# A minibinder against a DUF5615 domain-containing protein

The surface covered by the binder was an alanine-rich helix, the loop leading into it and part of a neighboring helix, with arginines around the edges. It belonged to a DUF5615 domain-containing protein from Alphaproteobacteria. All structures and changes in binding described here were computed; none was measured.

Target sequence: MKFLIDANLPDQLTREFVDAGHECTHVETILPRYSPDTTIARIANETGAVVVSRDSDYAQFSRDGLLTAPLIWVRLGNLRRAALAAAIRSRLPAIINSIEAGERIIVIR

Starting binder, 65 residues: MSEEEFEQYLRDLFKYFIILLRRAIKTGKISPKEGAEYLEDAIQLFENDPELFIPFVAYFEEENS

The binder's second helix met R80 in the target's loop, while its third lay along the target helix running from A82 to R91. Each candidate carried one edit and was compared with the parent sequence, meaning the best design up to that point.

## The third helix and the target's helical face

The first candidate carried L52I, whose predicted outcome was an essentially unchanged complex. L52, in the binder's third helix, only grazed the target's L79, A87 and R91. Isoleucine, equally hydrophobic but branched closer to the backbone, settled against L79. That contact brought no clear advantage, and leucine stayed.

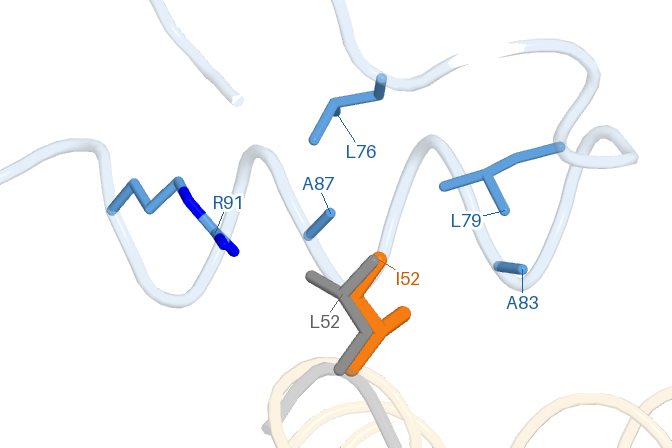
L52I near target L76, L79, A83, A87 and R91, with the old side chain gray, the new one orange and target residues blue, as in all close-ups. These views use one predicted model apiece and draw its polar contacts as dashes; the description keeps to bonds found in a majority of the models.

The E62K candidate was compared with the parent sequence, and its predicted binding was judged far worse. Near the end of the third helix, E62 formed a salt bridge with the target's R89, which lysine scarcely reached. Replacing an attractive charge pair with like charges probably explained the loss, and the edit was dropped.

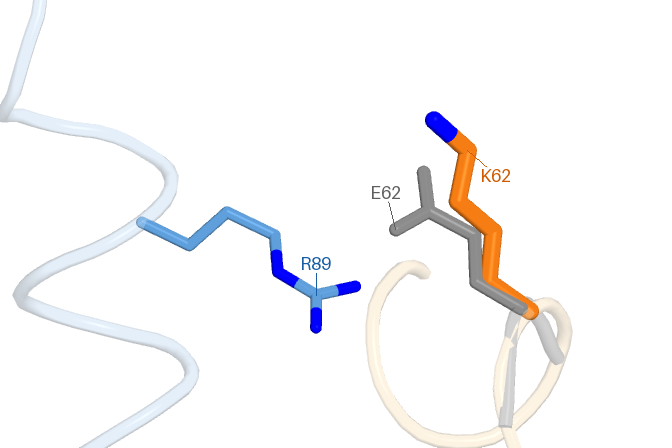
E62K beside target R89.

P55A probably left the binder holding the target more tightly, according to the prediction. P55 had rested against the target's S90, whereas alanine only brushed A86 and S90. The new contacts arose elsewhere: the binder's L52 met A87, and its E37 lay against R80 and made a backbone hydrogen bond with it. Proline lacks the amide hydrogen used in helical hydrogen bonding, so alanine may have let the third helix seat more comfortably. This candidate became the parent sequence.

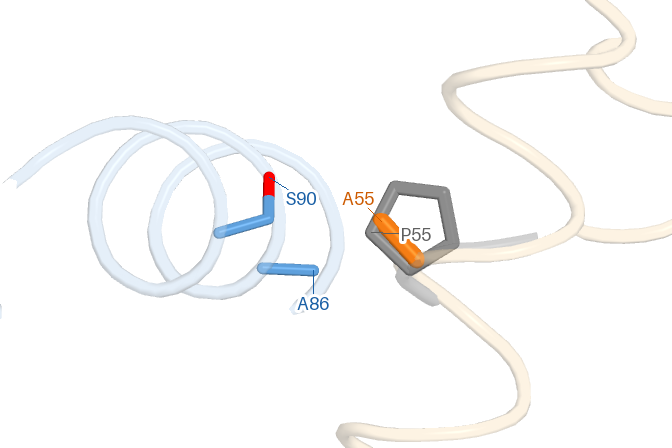
P55A with target A86 and S90.

The modeled complex suggested that Y59R greatly loosened binding. The binder's Y59 spread its ring over the target's A82, A85, A86 and R89 and hydrogen-bonded to Q12, bridging the two target helices. With arginine, the binder could not be placed reliably. Alanines leave a shallow, nonpolar floor that suits a flat ring, and a flexible, charged chain was probably a poor substitute. Tyrosine was kept.

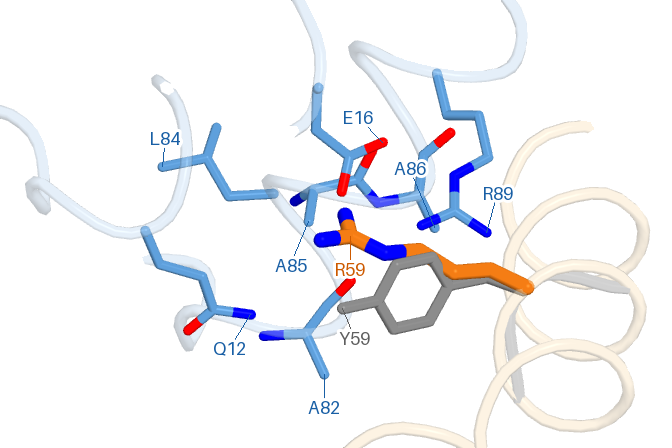
Y59R laid onto the earlier design's pose, with target Q12, E16, A82, A85, A86 and R89 among the residues drawn.

The E63K candidate was predicted to bind far less tightly than the parent sequence. E63, at the end of the third helix, formed salt bridges with both R15 and R89 of the target. The lysine version yielded no dependable arrangement of the complex, plausibly because it put a positive charge between arginines. It was discarded.

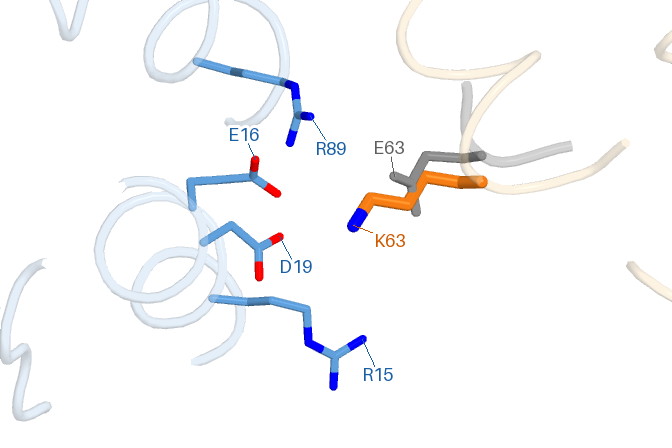
E63K near target R15, E16, D19 and R89.

After F56L, the binder was expected to gain affinity over the parent sequence. In the middle of the third helix, F56 had covered the target's A82 and A83, while the smaller leucine kept only A83. The second helix changed its grip as well. E37 lost its backbone hydrogen bond with R80, but E40 now lay against R80, and D41 reached L79 and hydrogen-bonded to the R80 backbone. Removing bulk may have let the binder sit closer to the loop. F56L joined P55A in the parent sequence.

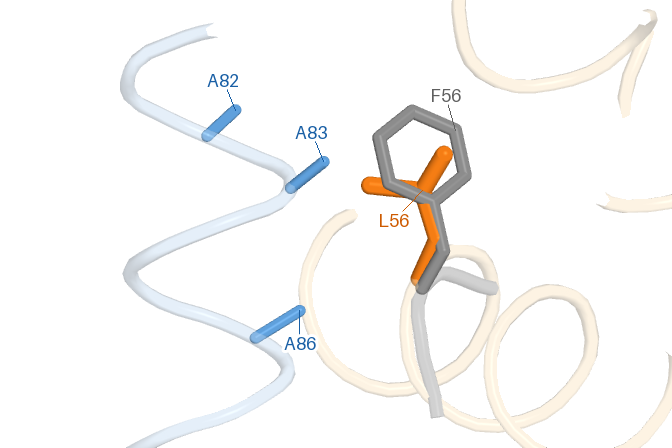
F56L over target A82, A83 and A86.

## Position 52 and the first helix

L52I was tried again in this new background, and its predicted outcome was a complex about as stable as before. Leucine now touched the target's A87. Isoleucine kept that contact and added L79, and the binder's A55 came against A86. Meanwhile, D41 lost its packing with L79 and A83 and its hydrogen bond to the R80 backbone. The gains and losses may have canceled, and leucine was retained.

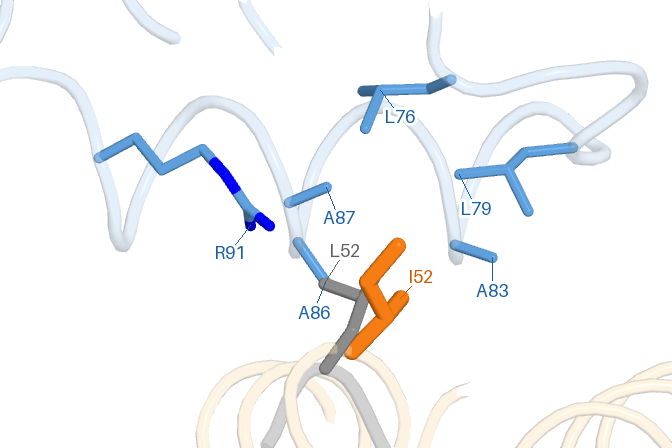
L52I among target L76, L79, A83, A86, A87 and R91.

The K26E candidate was judged roughly equivalent to the parent sequence in predicted binding. Position 26 lay in the first helix, where neither lysine nor glutamate made lasting contact with the target. Charge reversal, so costly at 62 and 63, apparently mattered little away from the interface. The edit was not adopted.

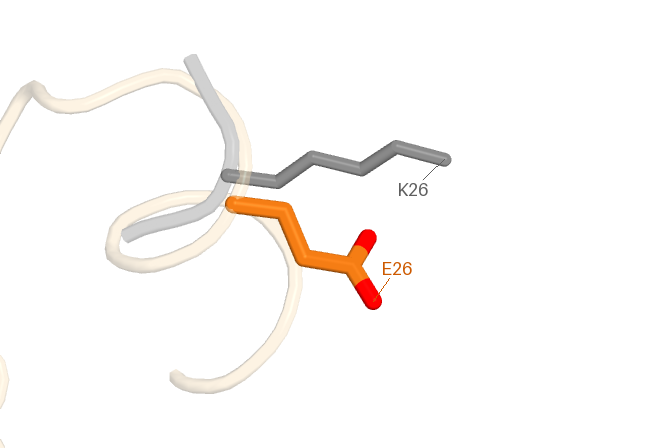
K26E, with no target residue close enough to be drawn.

L52R, by prediction, left the binder holding the target much less tightly. Leucine's contact with the target's A87 gave way to a complex with no trustworthy geometry. Since isoleucine had been tolerated, the site seemed to need a compact hydrophobic group. A long, positive side chain probably suited neither the nonpolar L79 and A87 nor the nearby R91. Leucine stayed.

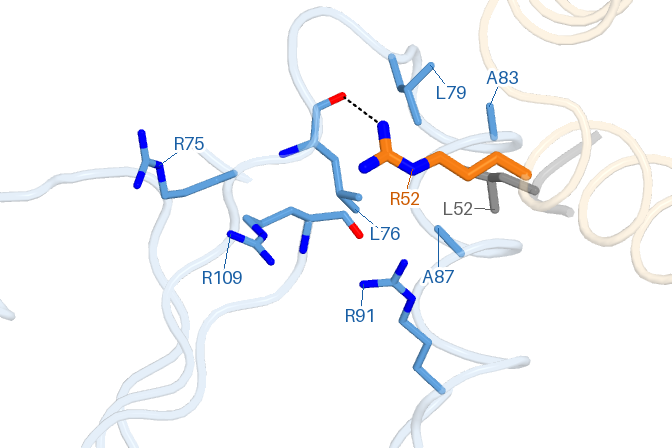
L52R with target L79, A83, A87 and R91, and the surrounding R75, L76 and R109.

## The R80 loop and the alanine patch

The modeled complex suggested that E40A made little difference to binding. E40, in the binder's second helix, lay along the target's R80 and formed a salt bridge with it; alanine made only glancing contact. That bridge appeared dispensable, perhaps because the neighboring D41 also paired with R80. With no gain to offer, the edit was left behind.

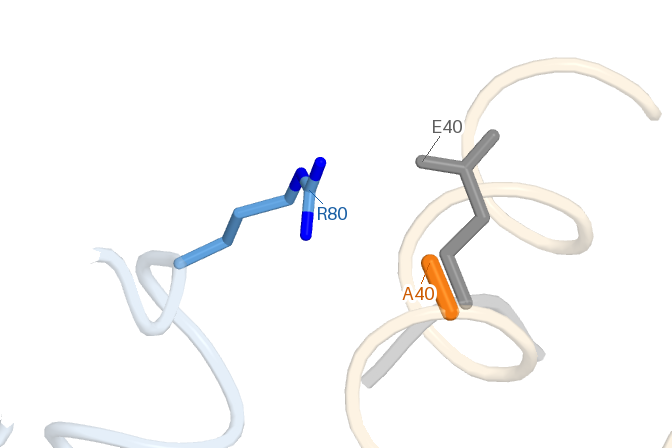
E40A beside target R80.

Y59R returned, now alongside L56, and this candidate was again predicted to bind far less tightly than its parent sequence. Tyrosine had still been bonding to the target's Q12 and covering A82, A85, A86 and R89, while arginine again left the binder's position uncertain. The smaller neighbor at 56 had not made it acceptable, and it was rejected.

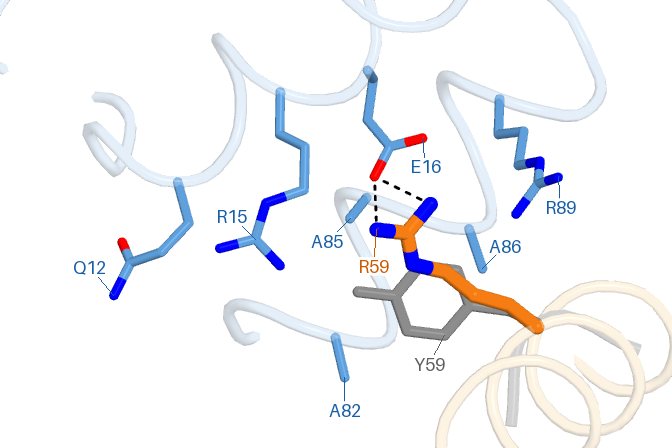
Y59R near target Q12, R15, E16, A82, A85, A86 and R89.

After Y59W, the binder showed a large loss in predicted affinity. Tryptophan covered the same target residues as tyrosine, but its hydrogen bond went to E16 instead of Q12. The binder's L56 gained contact with A86, while E40 lost its packing against R80, and D41 lost both L79 and the bond to the R80 backbone. The larger ring may have shifted the binder. However, L52I had shed those D41 contacts without a clear penalty, so they could not by themselves explain the result. Aromatic character alone seemed insufficient, and tyrosine remained.

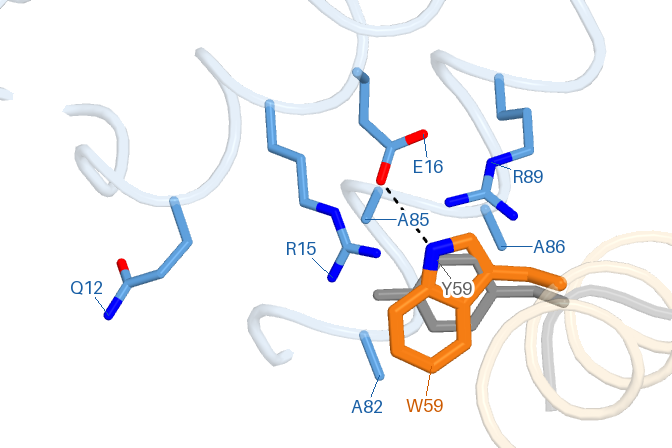
Y59W with target Q12, R15, E16, A82, A85, A86 and R89.

The computed outcome of D41N was a strongly destabilized complex. From the second helix, D41 nestled against the target's L79, R80 and A83, hydrogen-bonded to the R80 backbone and formed a salt bridge with its side chain. Asparagine has almost the same shape but no charge, and it produced no convincing model of the complex. The carboxylate itself therefore seemed important. Of the two acids facing R80, only E40 had appeared replaceable, and D41 was kept.

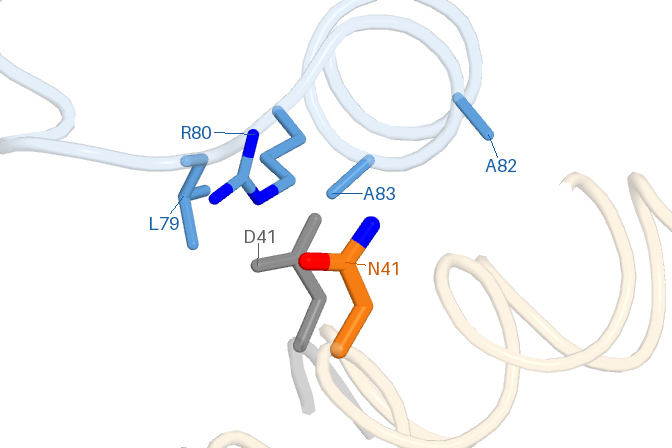
D41N against target L79, R80, A82 and A83.

The Y59E candidate was weighed against the parent sequence, and its predicted binding was far worse. Tyrosine's hydrogen bond to the target's Q12 and its cover of the alanine patch were replaced by an unresolved interface. Although R15 and R89 were nearby, an acid probably could not compensate for the missing ring over a nonpolar surface. It was set aside.

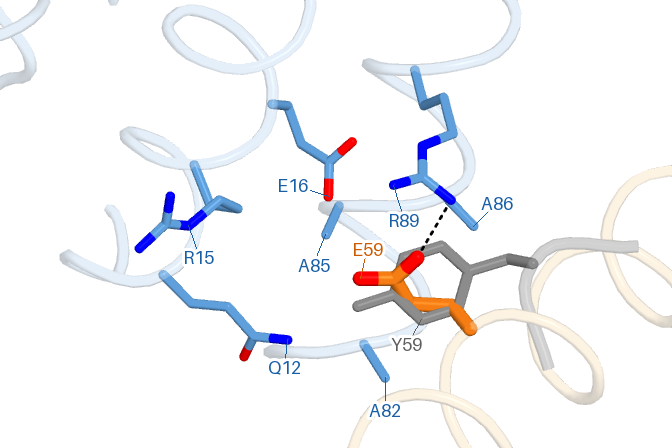
Y59E near target Q12, R15, E16, A82, A85, A86 and R89.

In the prediction, Y59K left the binder much more weakly attached. Lysine offered neither the ring that lay over the target's alanines nor the hydroxyl suited to Q12, and no reliable placement emerged. Charges of either sign and a larger aromatic had all fared badly, which pointed to tyrosine's particular combination of size, flatness and polar tip. The parent sequence stood.

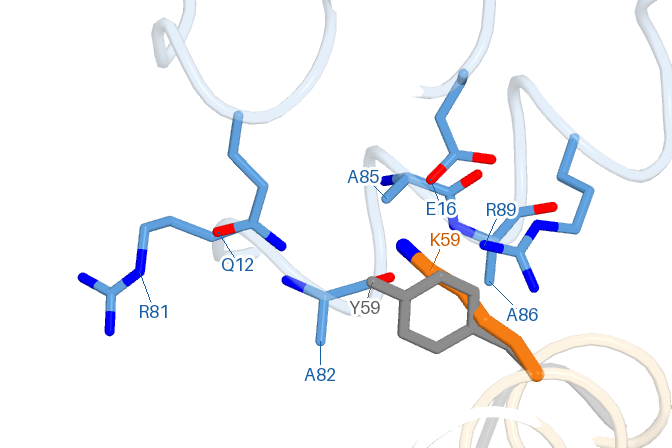
Y59K laid onto the earlier design's pose, with target Q12, E16, R81, A82, A85, A86 and R89.

## The edges of the interface

The modeled complex suggested that Q44E left binding about where it was. Q44, in the second helix, skimmed the target's N78 and L79, and glutamate skimmed only L79. The added charge found no salt-bridge partner, which probably explained why it accomplished so little. Glutamine was retained.

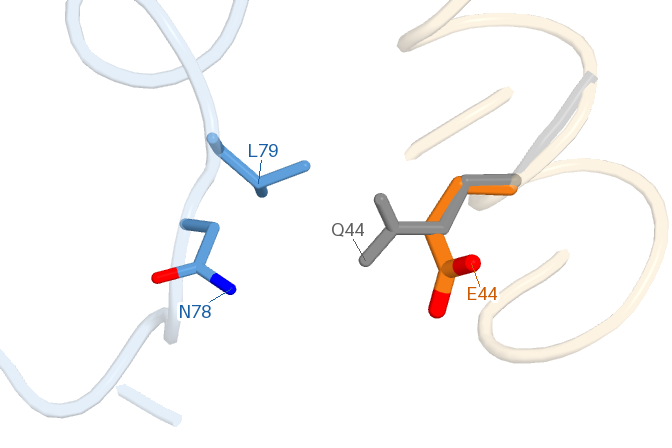
Q44E near target N78 and L79.

The E63T candidate was computed to bind far less tightly than the parent sequence. The short, neutral threonine lost the salt bridges to the target's R15 and R89, keeping only a slight touch with R89. The binder's Y59 also moved its hydrogen bond from Q12 to E16, as tryptophan had at that position. Unlike E63K, this edit added no positive charge, so losing the acid appeared to be damaging enough. It was not carried forward.

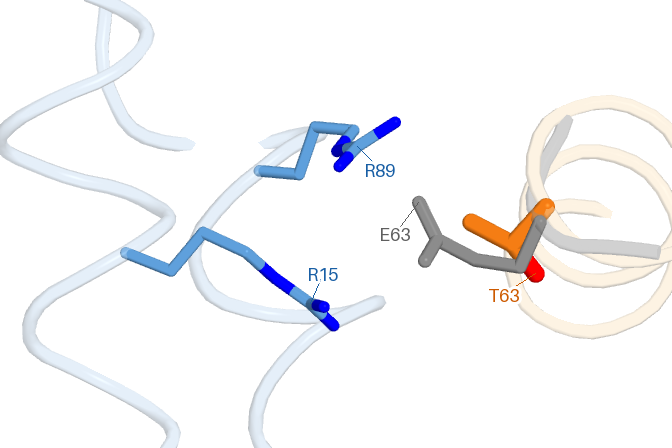
E63T with target R15 and R89.

## The whole interface

The best design overall carried P55A and F56L. It was predicted to bind far better than the starting binder, with a confidently modeled interface.

Final sequence: MSEEEFEQYLRDLFKYFIILLRRAIKTGKISPKEGAEYLEDAIQLFENDPELFIALVAYFEEENS

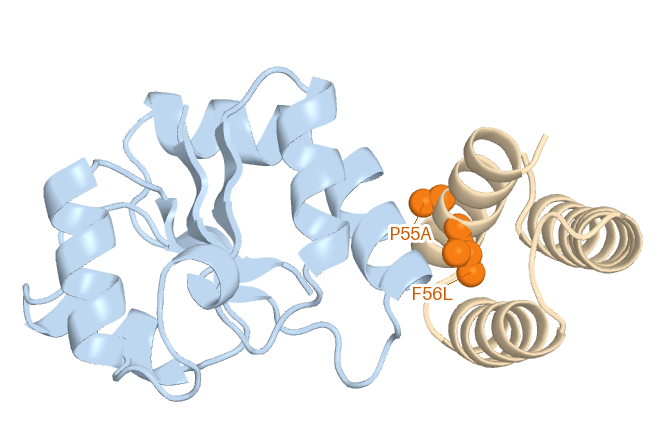
The final complex, with the target pale blue, the binder pale orange and the side chains that differ from the start shown as orange spheres.

The predictions favored a binder with tyrosine at 59, covering the target's alanine patch and reaching Q12, flanked by acids matched to the target's arginines: D41 for R80, E62 for R89, and E63 for R15 and R89. Between these anchors, they favored modest nonpolar side chains, with alanine over proline at 55, leucine over phenylalanine at 56, and either leucine or isoleucine at 52. The binder's Y38 and L45 added contact with A82 and L79 but were never varied, while positions 26, 40 and 44 tolerated the edits tried.

The changes to avoid, by the same predictions, were removing the charge at 41 or 63, placing a positive side chain at 52, 62 or 63, and exchanging Y59 for a charged residue or the bulkier tryptophan.